# Designing an antibody against an Acinetobacter nuclear transport factor 2 family protein

The starting design was an antibody Fv directed at a nuclear transport factor 2 family protein from Acinetobacter. All structures and outcomes here were computed, and none was tested by experiment. Numbering is sequential along each chain.

Target sequence: MQIKEIAQTFSLGQFSSVFQYFAEDIEWHIIGEQHIKGKENIITQCNLIQSHFNATPHQFTIHAQHQSLNTVIIQGTAEFYHANTNTIIQACDLYTFDHSNKLIRIESYCITS

Starting design: VH: DVQLQESGPSLVKPSQTLSLTCSVTGDSITSNGWSWIRKFPGNRLEYMGYVLLFDMTGYNPSLKSRISITRDTSKNQYYLDLNSVTTEDTATYYCANVLGEYWGQGTLVTVSA VL: DIVLTQSPATLSVTPGNSVSLSCRASQSVDDELHWYQQKSHESPRLLIKYASTLQSGIPSRFSGSGSGTDFTLSINSVETEDFGMYFCQQHKNAISTFGGGTKLEIK

The antibody lay across a target helix and neighbouring strands. On the helix, heavy-chain Y50 hydrogen-bonded to target H52, heavy-chain L52 and M56 packed against that histidine, and heavy-chain V98 and L99 covered target L48. Light-chain A94 rested against target S51. On the strands, heavy-chain L53 and F54 met target I30, heavy-chain T30 hydrogen-bonded to target Q34, and heavy-chain R71 formed a salt bridge with target E33.

Each trial was compared with the parent sequence, the best design up to that point.

## Trial 1

When Y to S at heavy-chain position 50 was introduced, the predicted complex was weaker. This CDR-H2 tyrosine had both packed against target H52 and hydrogen-bonded to it, whereas the variant could not be placed reliably. Serine keeps a hydroxyl but probably lacks the reach and surface to do either job. The parent sequence was kept.

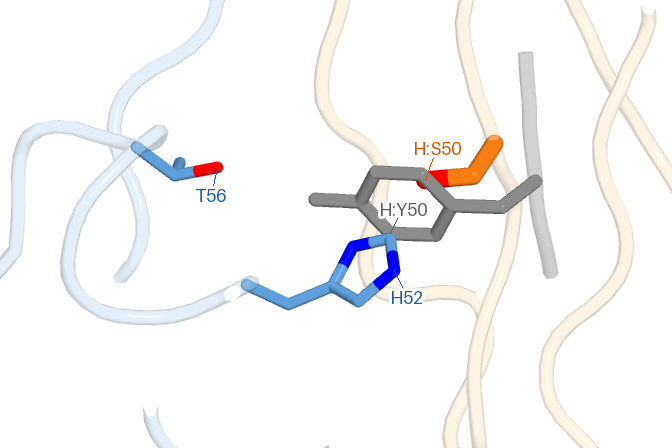
Y to S at heavy-chain position 50 is shown near target H52 and T56, with the old side chain gray, the new one orange and target residues blue. These views use one predicted model apiece and draw its polar contacts as dashes; only those that persist from model to model count as bonds in the text.

## Trial 2

This variant combined heavy-chain T to I at position 30, S to L at 31 and L to Y at 53 with light-chain A to D at 94. It was expected to bind more weakly and was dropped. No dependable binding arrangement emerged. Tyrosine may have crowded target I30 and I49, or aspartate may have placed an unpaired charge beside target S51.

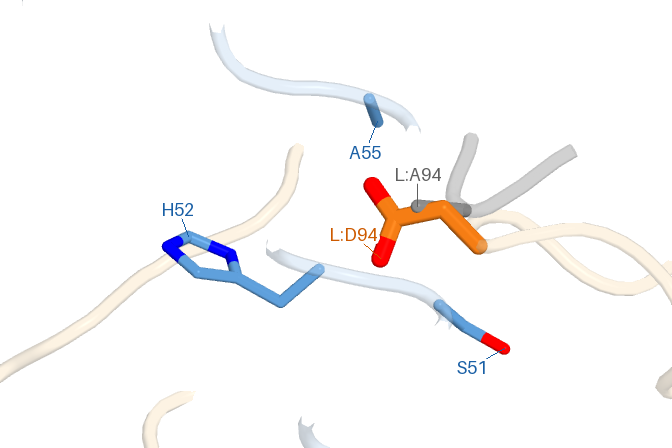
A to D at light-chain position 94 is shown near target S51, H52 and A55.

## Trial 3

Under heavy-chain G to F at position 33, F to L at 54 and L to Y at 99, the modelled interface became stronger. Heavy-chain F33 packed against target Q45 and L48, where glycine had made no lasting contact. Heavy-chain L54 kept target C110, traded I30 for E33, and hydrogen-bonded to E33 through its backbone. Heavy-chain Y99 still covered target L48. Added packing and the new bond could both have helped, and all three replacements entered the parent sequence.

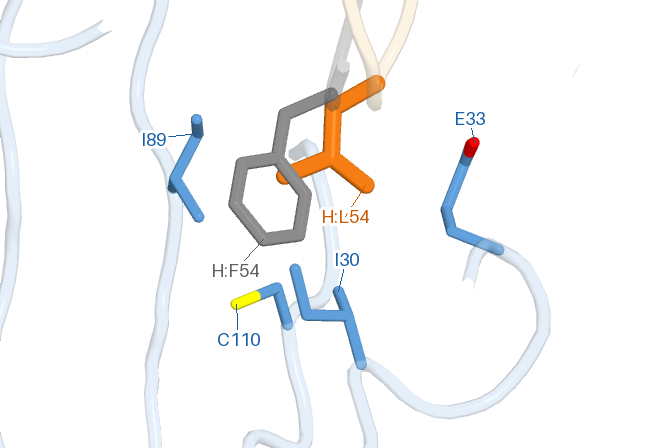
F to L at heavy-chain position 54 is shown near target I30, E33, I89 and C110.

## Trial 4

Heavy-chain L to W at position 52, with light-chain K to F at 92 and A to Q at 94, appeared highly detrimental to predicted binding. The leucine had packed against target H52, while the light-chain residues had contributed little contact. The variant's placement was uncertain, so crowding by tryptophan was only one possible cause. It was discarded.

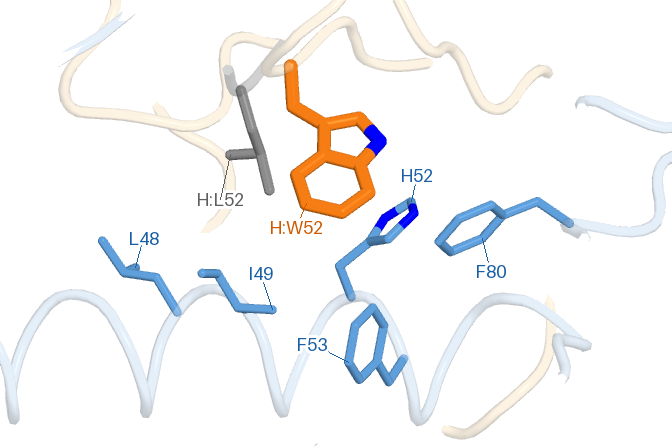
L to W at heavy-chain position 52 is shown near target L48, I49, H52, F53 and F80.

## Trial 5

Heavy-chain Y to S at position 50, L to Q at 52 and L to N at 53, plus light-chain A to V at 94, rendered the antibody far less sticky in the model. The three CDR-H2 residues had covered target H52, I30, E33 and I49. Polar replacements presumably suited this largely hydrophobic patch poorly, though no trustworthy complex was obtained. The parent sequence stood.

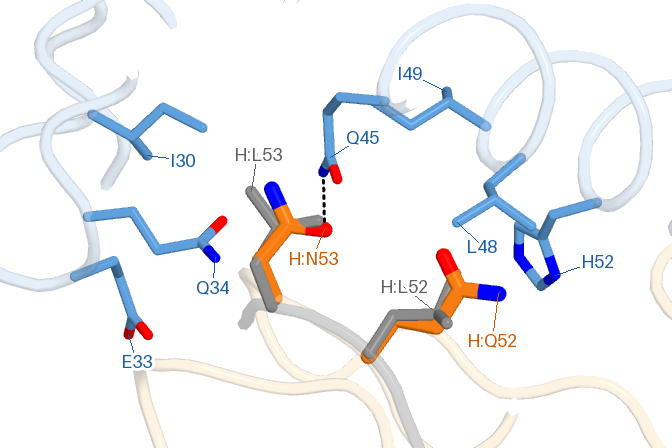
Heavy-chain L to N at position 53 and L to Q at 52 are shown near target I30, E33, Q45, I49 and H52.

## Trial 6

Together, heavy-chain T to N at position 30, N to E at 32, L to W at 52 and L to F at 53 lowered predicted affinity. Heavy-chain W52 added contact with target I49, but heavy-chain F53 lost it. Heavy-chain N30 lacked threonine's hydrogen bonds to target E33 and Q34, and packing by heavy-chain F33 and L54 diminished. Two enlarged neighbours may have disturbed the fit. Nothing was carried forward.

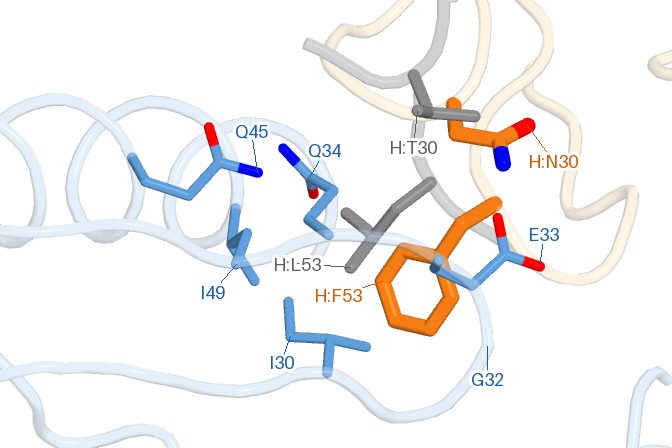
Heavy-chain L to F at position 53 and T to N at 30 are shown near target I30, E33, Q34 and I49.

## Trial 7

When heavy-chain N to Q at position 32 and Y to T at 50 were introduced with light-chain N to Y at 93 and A to I at 94, the computed complex was much weaker. As in both earlier variants lacking heavy-chain Y50, no convincing placement was found. Losing its grip on target H52 probably contributed. The variant was set aside.

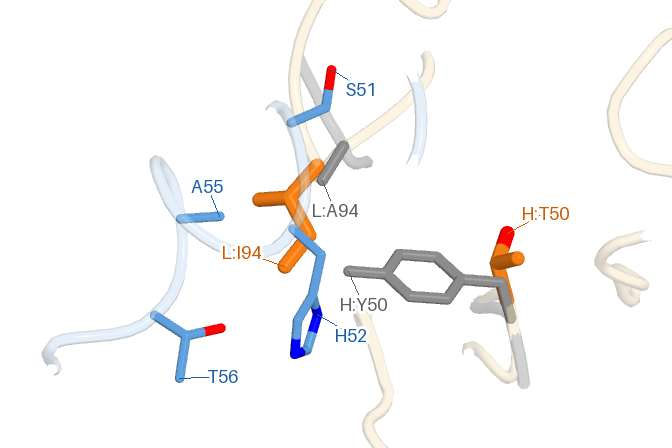
Light-chain A to I at position 94 and heavy-chain Y to T at 50 are laid onto the earlier design's pose, near target S51, H52, A55 and T56.

## Trial 8

The variant with T to L at heavy-chain position 30 was predicted to bind more strongly. This CDR-H1 residue gave up a hydrogen bond to the backbone of target E33 and packed against E33 instead, keeping its own backbone bond to target Q34. Leucine's larger nonpolar surface apparently outweighed the lost bond. It joined the parent sequence.

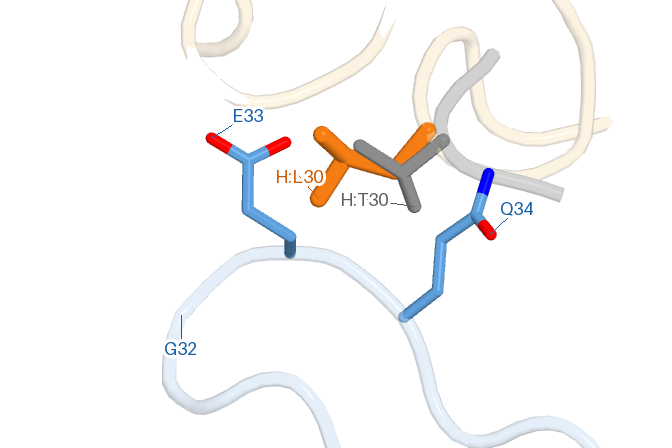
T to L at heavy-chain position 30 is shown near target G32, E33 and Q34.

## Trial 9

Under heavy-chain N to D at position 32 and G to L at 58, with light-chain K to Y at 92, the modelled interface was about as strong as before. The new side chains only grazed the target, and the antibody shifted. It gained packing on target H52 and I89 but lost some on Q45, E33 and L48, changes that may have cancelled out. The parent sequence was retained.

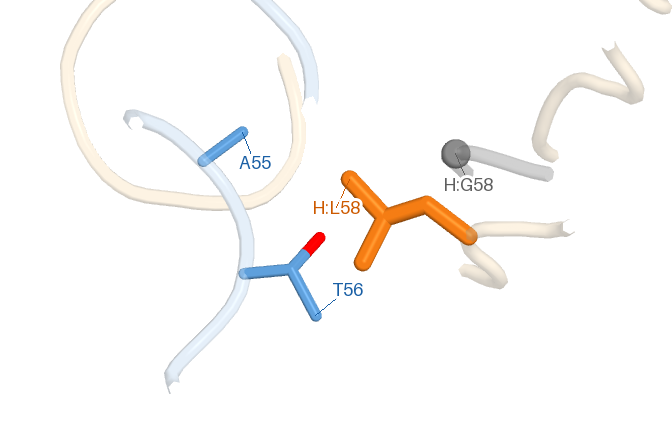
G to L at heavy-chain position 58 is shown near target A55 and T56.

## Trial 10

Heavy-chain I to D at position 29 and L to F at 52, with light-chain D to G at 30 and K to Y at 92, appeared highly beneficial to predicted binding. Heavy-chain F52 spanned target L48, I49 and H52, adding I49 to leucine's contacts, and the backbone of heavy-chain D29 bonded to target Q34.

CDR-L3 also engaged the helix. Light-chain Y92 packed against target N54 and bonded to it through its backbone, while light-chain N93 and A94 bonded to the backbones of target N54 and S51. Light-chain G30 made no lasting contact, and heavy-chain L30, F33 and L53 each lost some packing. Light-chain Y92 had not produced this network in trial 9, so the combination probably mattered. All four replacements entered the parent sequence.

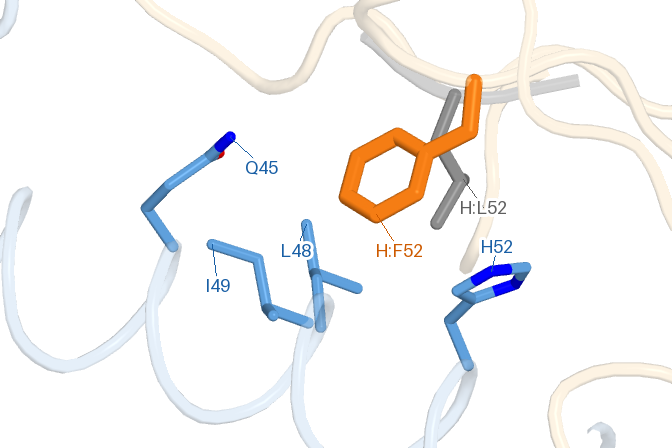
L to F at heavy-chain position 52 is shown near target Q45, L48, I49 and H52.

## Trial 11

Heavy-chain L to T at position 30 and Y to L at 99, plus light-chain G to D at 30 and A to P at 94, made the modelled antibody less sticky. Proline, which has no backbone NH, lost alanine's bond to target S51 and met target A55 instead. Light-chain Y92 lost its bond to target N54, and heavy-chain F52 left target L48 and I49, suggesting a looser hold on the helix. The variant was dropped.

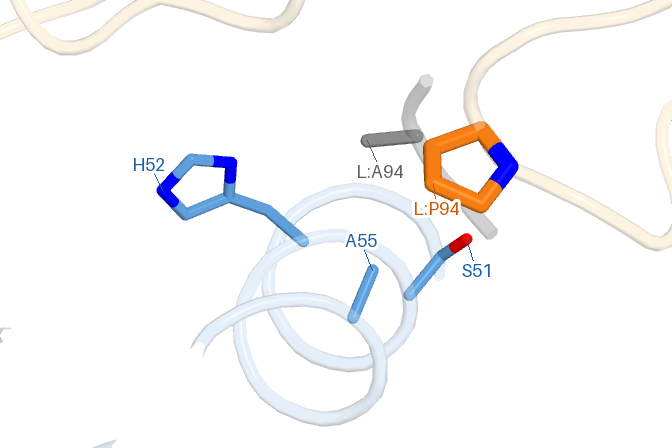
A to P at light-chain position 94 is shown near target S51, H52 and A55.

## Trial 12

In combination, heavy-chain F to Y at position 33, L to H at 54 and Y to L at 99, and light-chain Y to K at 92, reduced predicted affinity. Heavy-chain H54 added a hydrogen bond to target E33, and heavy-chain Y33 reached target L48. However, light-chain K92 lacked tyrosine's packing on target N54, and heavy-chain F52 lost target L48. The gains apparently did not compensate, and the parent sequence stayed.

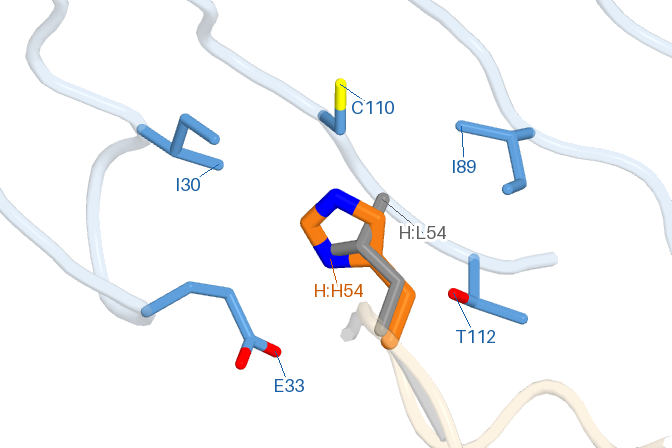
L to H at heavy-chain position 54 is shown near target I30, E33, I89, C110 and T112.

## Trial 13

When heavy-chain L to V at position 54 was introduced with light-chain N to Y at 93 and A to P at 94, the predicted complex was far weaker. The original residues had held target E33, I89 and C110 on the strands and S51, H52, N54 and A55 on the helix. Disturbing both sites may explain why no reliable arrangement was found. The variant was discarded.

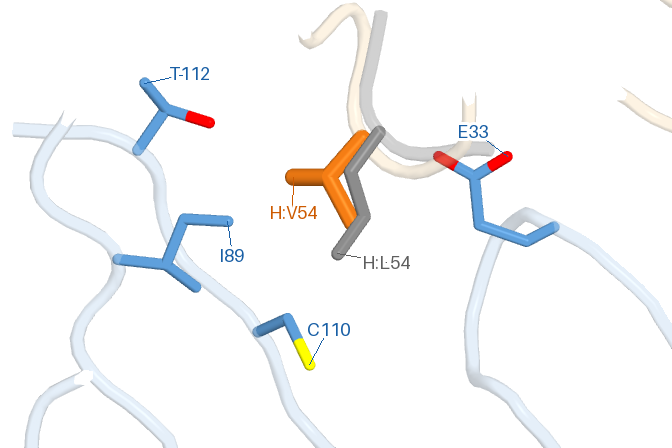
L to V at heavy-chain position 54 is shown near target E33, I89, C110 and T112.

## Trial 14

This variant carried heavy-chain L to M at position 30, S to T at 31 and L to V at 53, and light-chain Y to F at 92. Its expected binding was on par with the parent sequence, which was kept. Heavy-chain T31 and V53 gained target L48 and I30 respectively, and the backbone bond to target Q34 passed from heavy-chain D29 to M30. Light-chain F92 preserved both interactions with target N54, suggesting that the hydroxyl was dispensable.

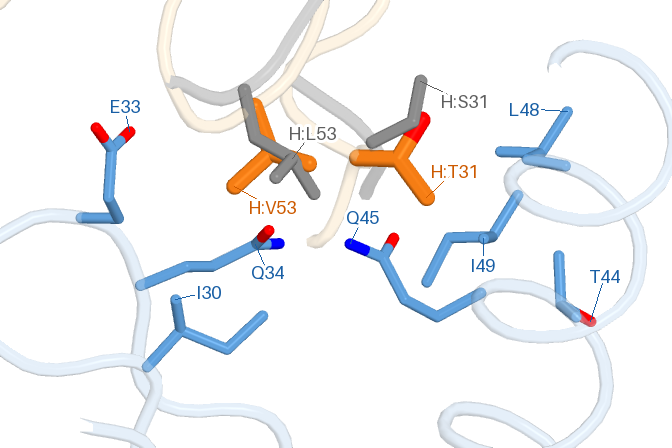
Heavy-chain L to V at position 53 and S to T at 31 are shown near target I30, E33, Q34, L48 and I49.

## Trial 15

Under heavy-chain F to V at position 52, L to M at 54 and Y to I at 99, with light-chain A to S at 94, the computed interface became much weaker. Heavy-chain V52, probably too short, lost all steady contact with the helix. Heavy-chain M54 kept its packing but lost the backbone bond to target E33, and the CDR-L3 bonds to target S51 and N54 disappeared. None was adopted.

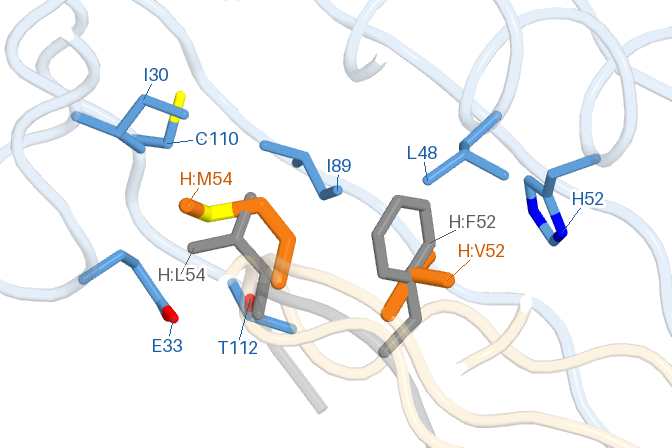
Heavy-chain L to M at position 54 and F to V at 52 are shown near target E33, L48, H52, I89 and C110.

## Trial 16

Heavy-chain D to N at position 29, S to A at 31 and Y to Q at 99, plus light-chain A to L at 94, appeared severely detrimental to modelled binding. Light-chain L94 still packed against target S51 and H52 but lost the backbone bond, perhaps because its bulk held the loop away. Heavy-chain N29 and light-chain Y92 lost bonds to target Q34 and N54 respectively, and heavy-chain F52 slipped off target L48 and I49. The parent sequence stood.

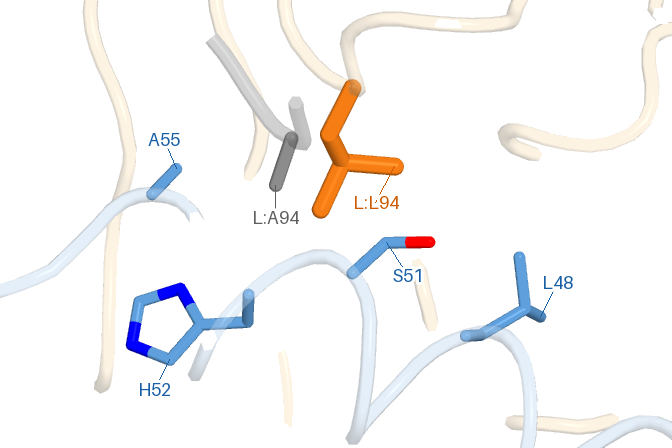
A to L at light-chain position 94 is shown near target L48, S51, H52 and A55.

## Trial 17

Y to F at heavy-chain position 99 left the antibody about equally sticky in the model. This CDR-H3 ring still covered target L48 and also reached target T44, while heavy-chain D29 lost its bond to target Q34. The hydroxyl seemed to matter little, and the parent sequence was retained.

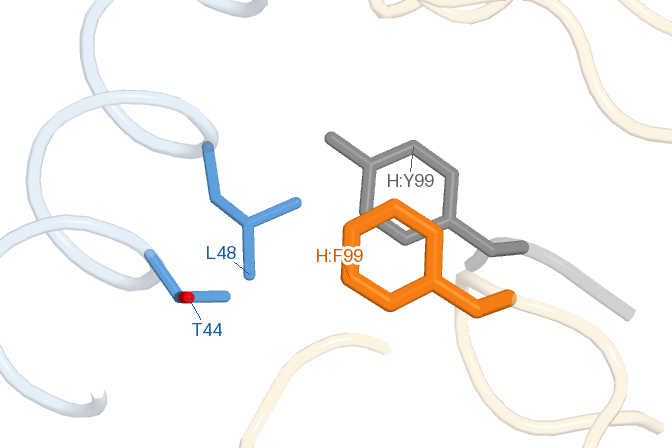
Y to F at heavy-chain position 99 is shown near target T44 and L48.

## What the target wants from a binder

The best design came from trial 10 and was predicted to bind far better than the start. It carried heavy-chain D29, L30, F33, F52, L54 and Y99 and light-chain G30 and Y92.

Final design: VH: DVQLQESGPSLVKPSQTLSLTCSVTGDSDLSNFWSWIRKFPGNRLEYMGYVFLLDMTGYNPSLKSRISITRDTSKNQYYLDLNSVTTEDTATYYCANVYGEYWGQGTLVTVSA VL: DIVLTQSPATLSVTPGNSVSLSCRASQSVGDELHWYQQKSHESPRLLIKYASTLQSGIPSRFSGSGSGTDFTLSINSVETEDFGMYFCQQHYNAISTFGGGTKLEIK

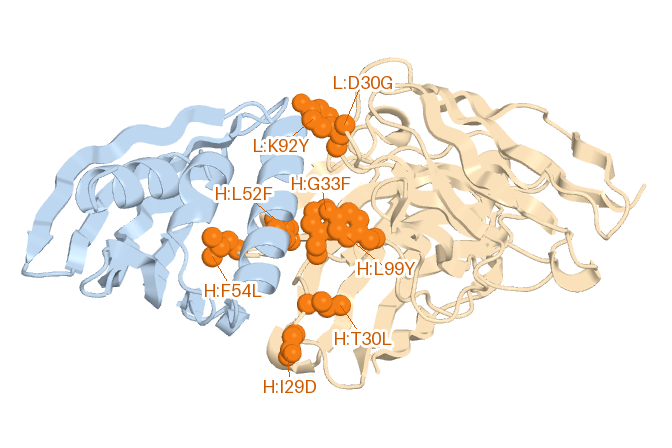
The final complex is shown with the target pale blue, the antibody pale orange and side chains that differ from the start as orange spheres.

On the helix, the predictions favored aromatic cover: heavy-chain Y50 on target H52, heavy-chain F52 across target L48, I49 and H52, and tyrosine or phenylalanine at heavy-chain 99 on target L48 and at light-chain 92 on target N54. They also favored light-chain N93 and the small A94, both bonded to the helix backbone.

On the strands, they favored heavy-chain L54 against target E33, I89 and C110, an aliphatic residue at heavy-chain 53, and leucine over threonine at heavy-chain 30. The salt bridge from heavy-chain R71 to target E33 persisted, though its importance was never tested.

The predictions argued most directly against shrinking heavy-chain Y50. Tryptophan, glutamine or valine at heavy-chain 52, non-aromatic replacements at heavy-chain 99, and every replacement tried at light-chain 94 also accompanied weaker predicted binding, but always alongside other changes, so those warnings are less certain.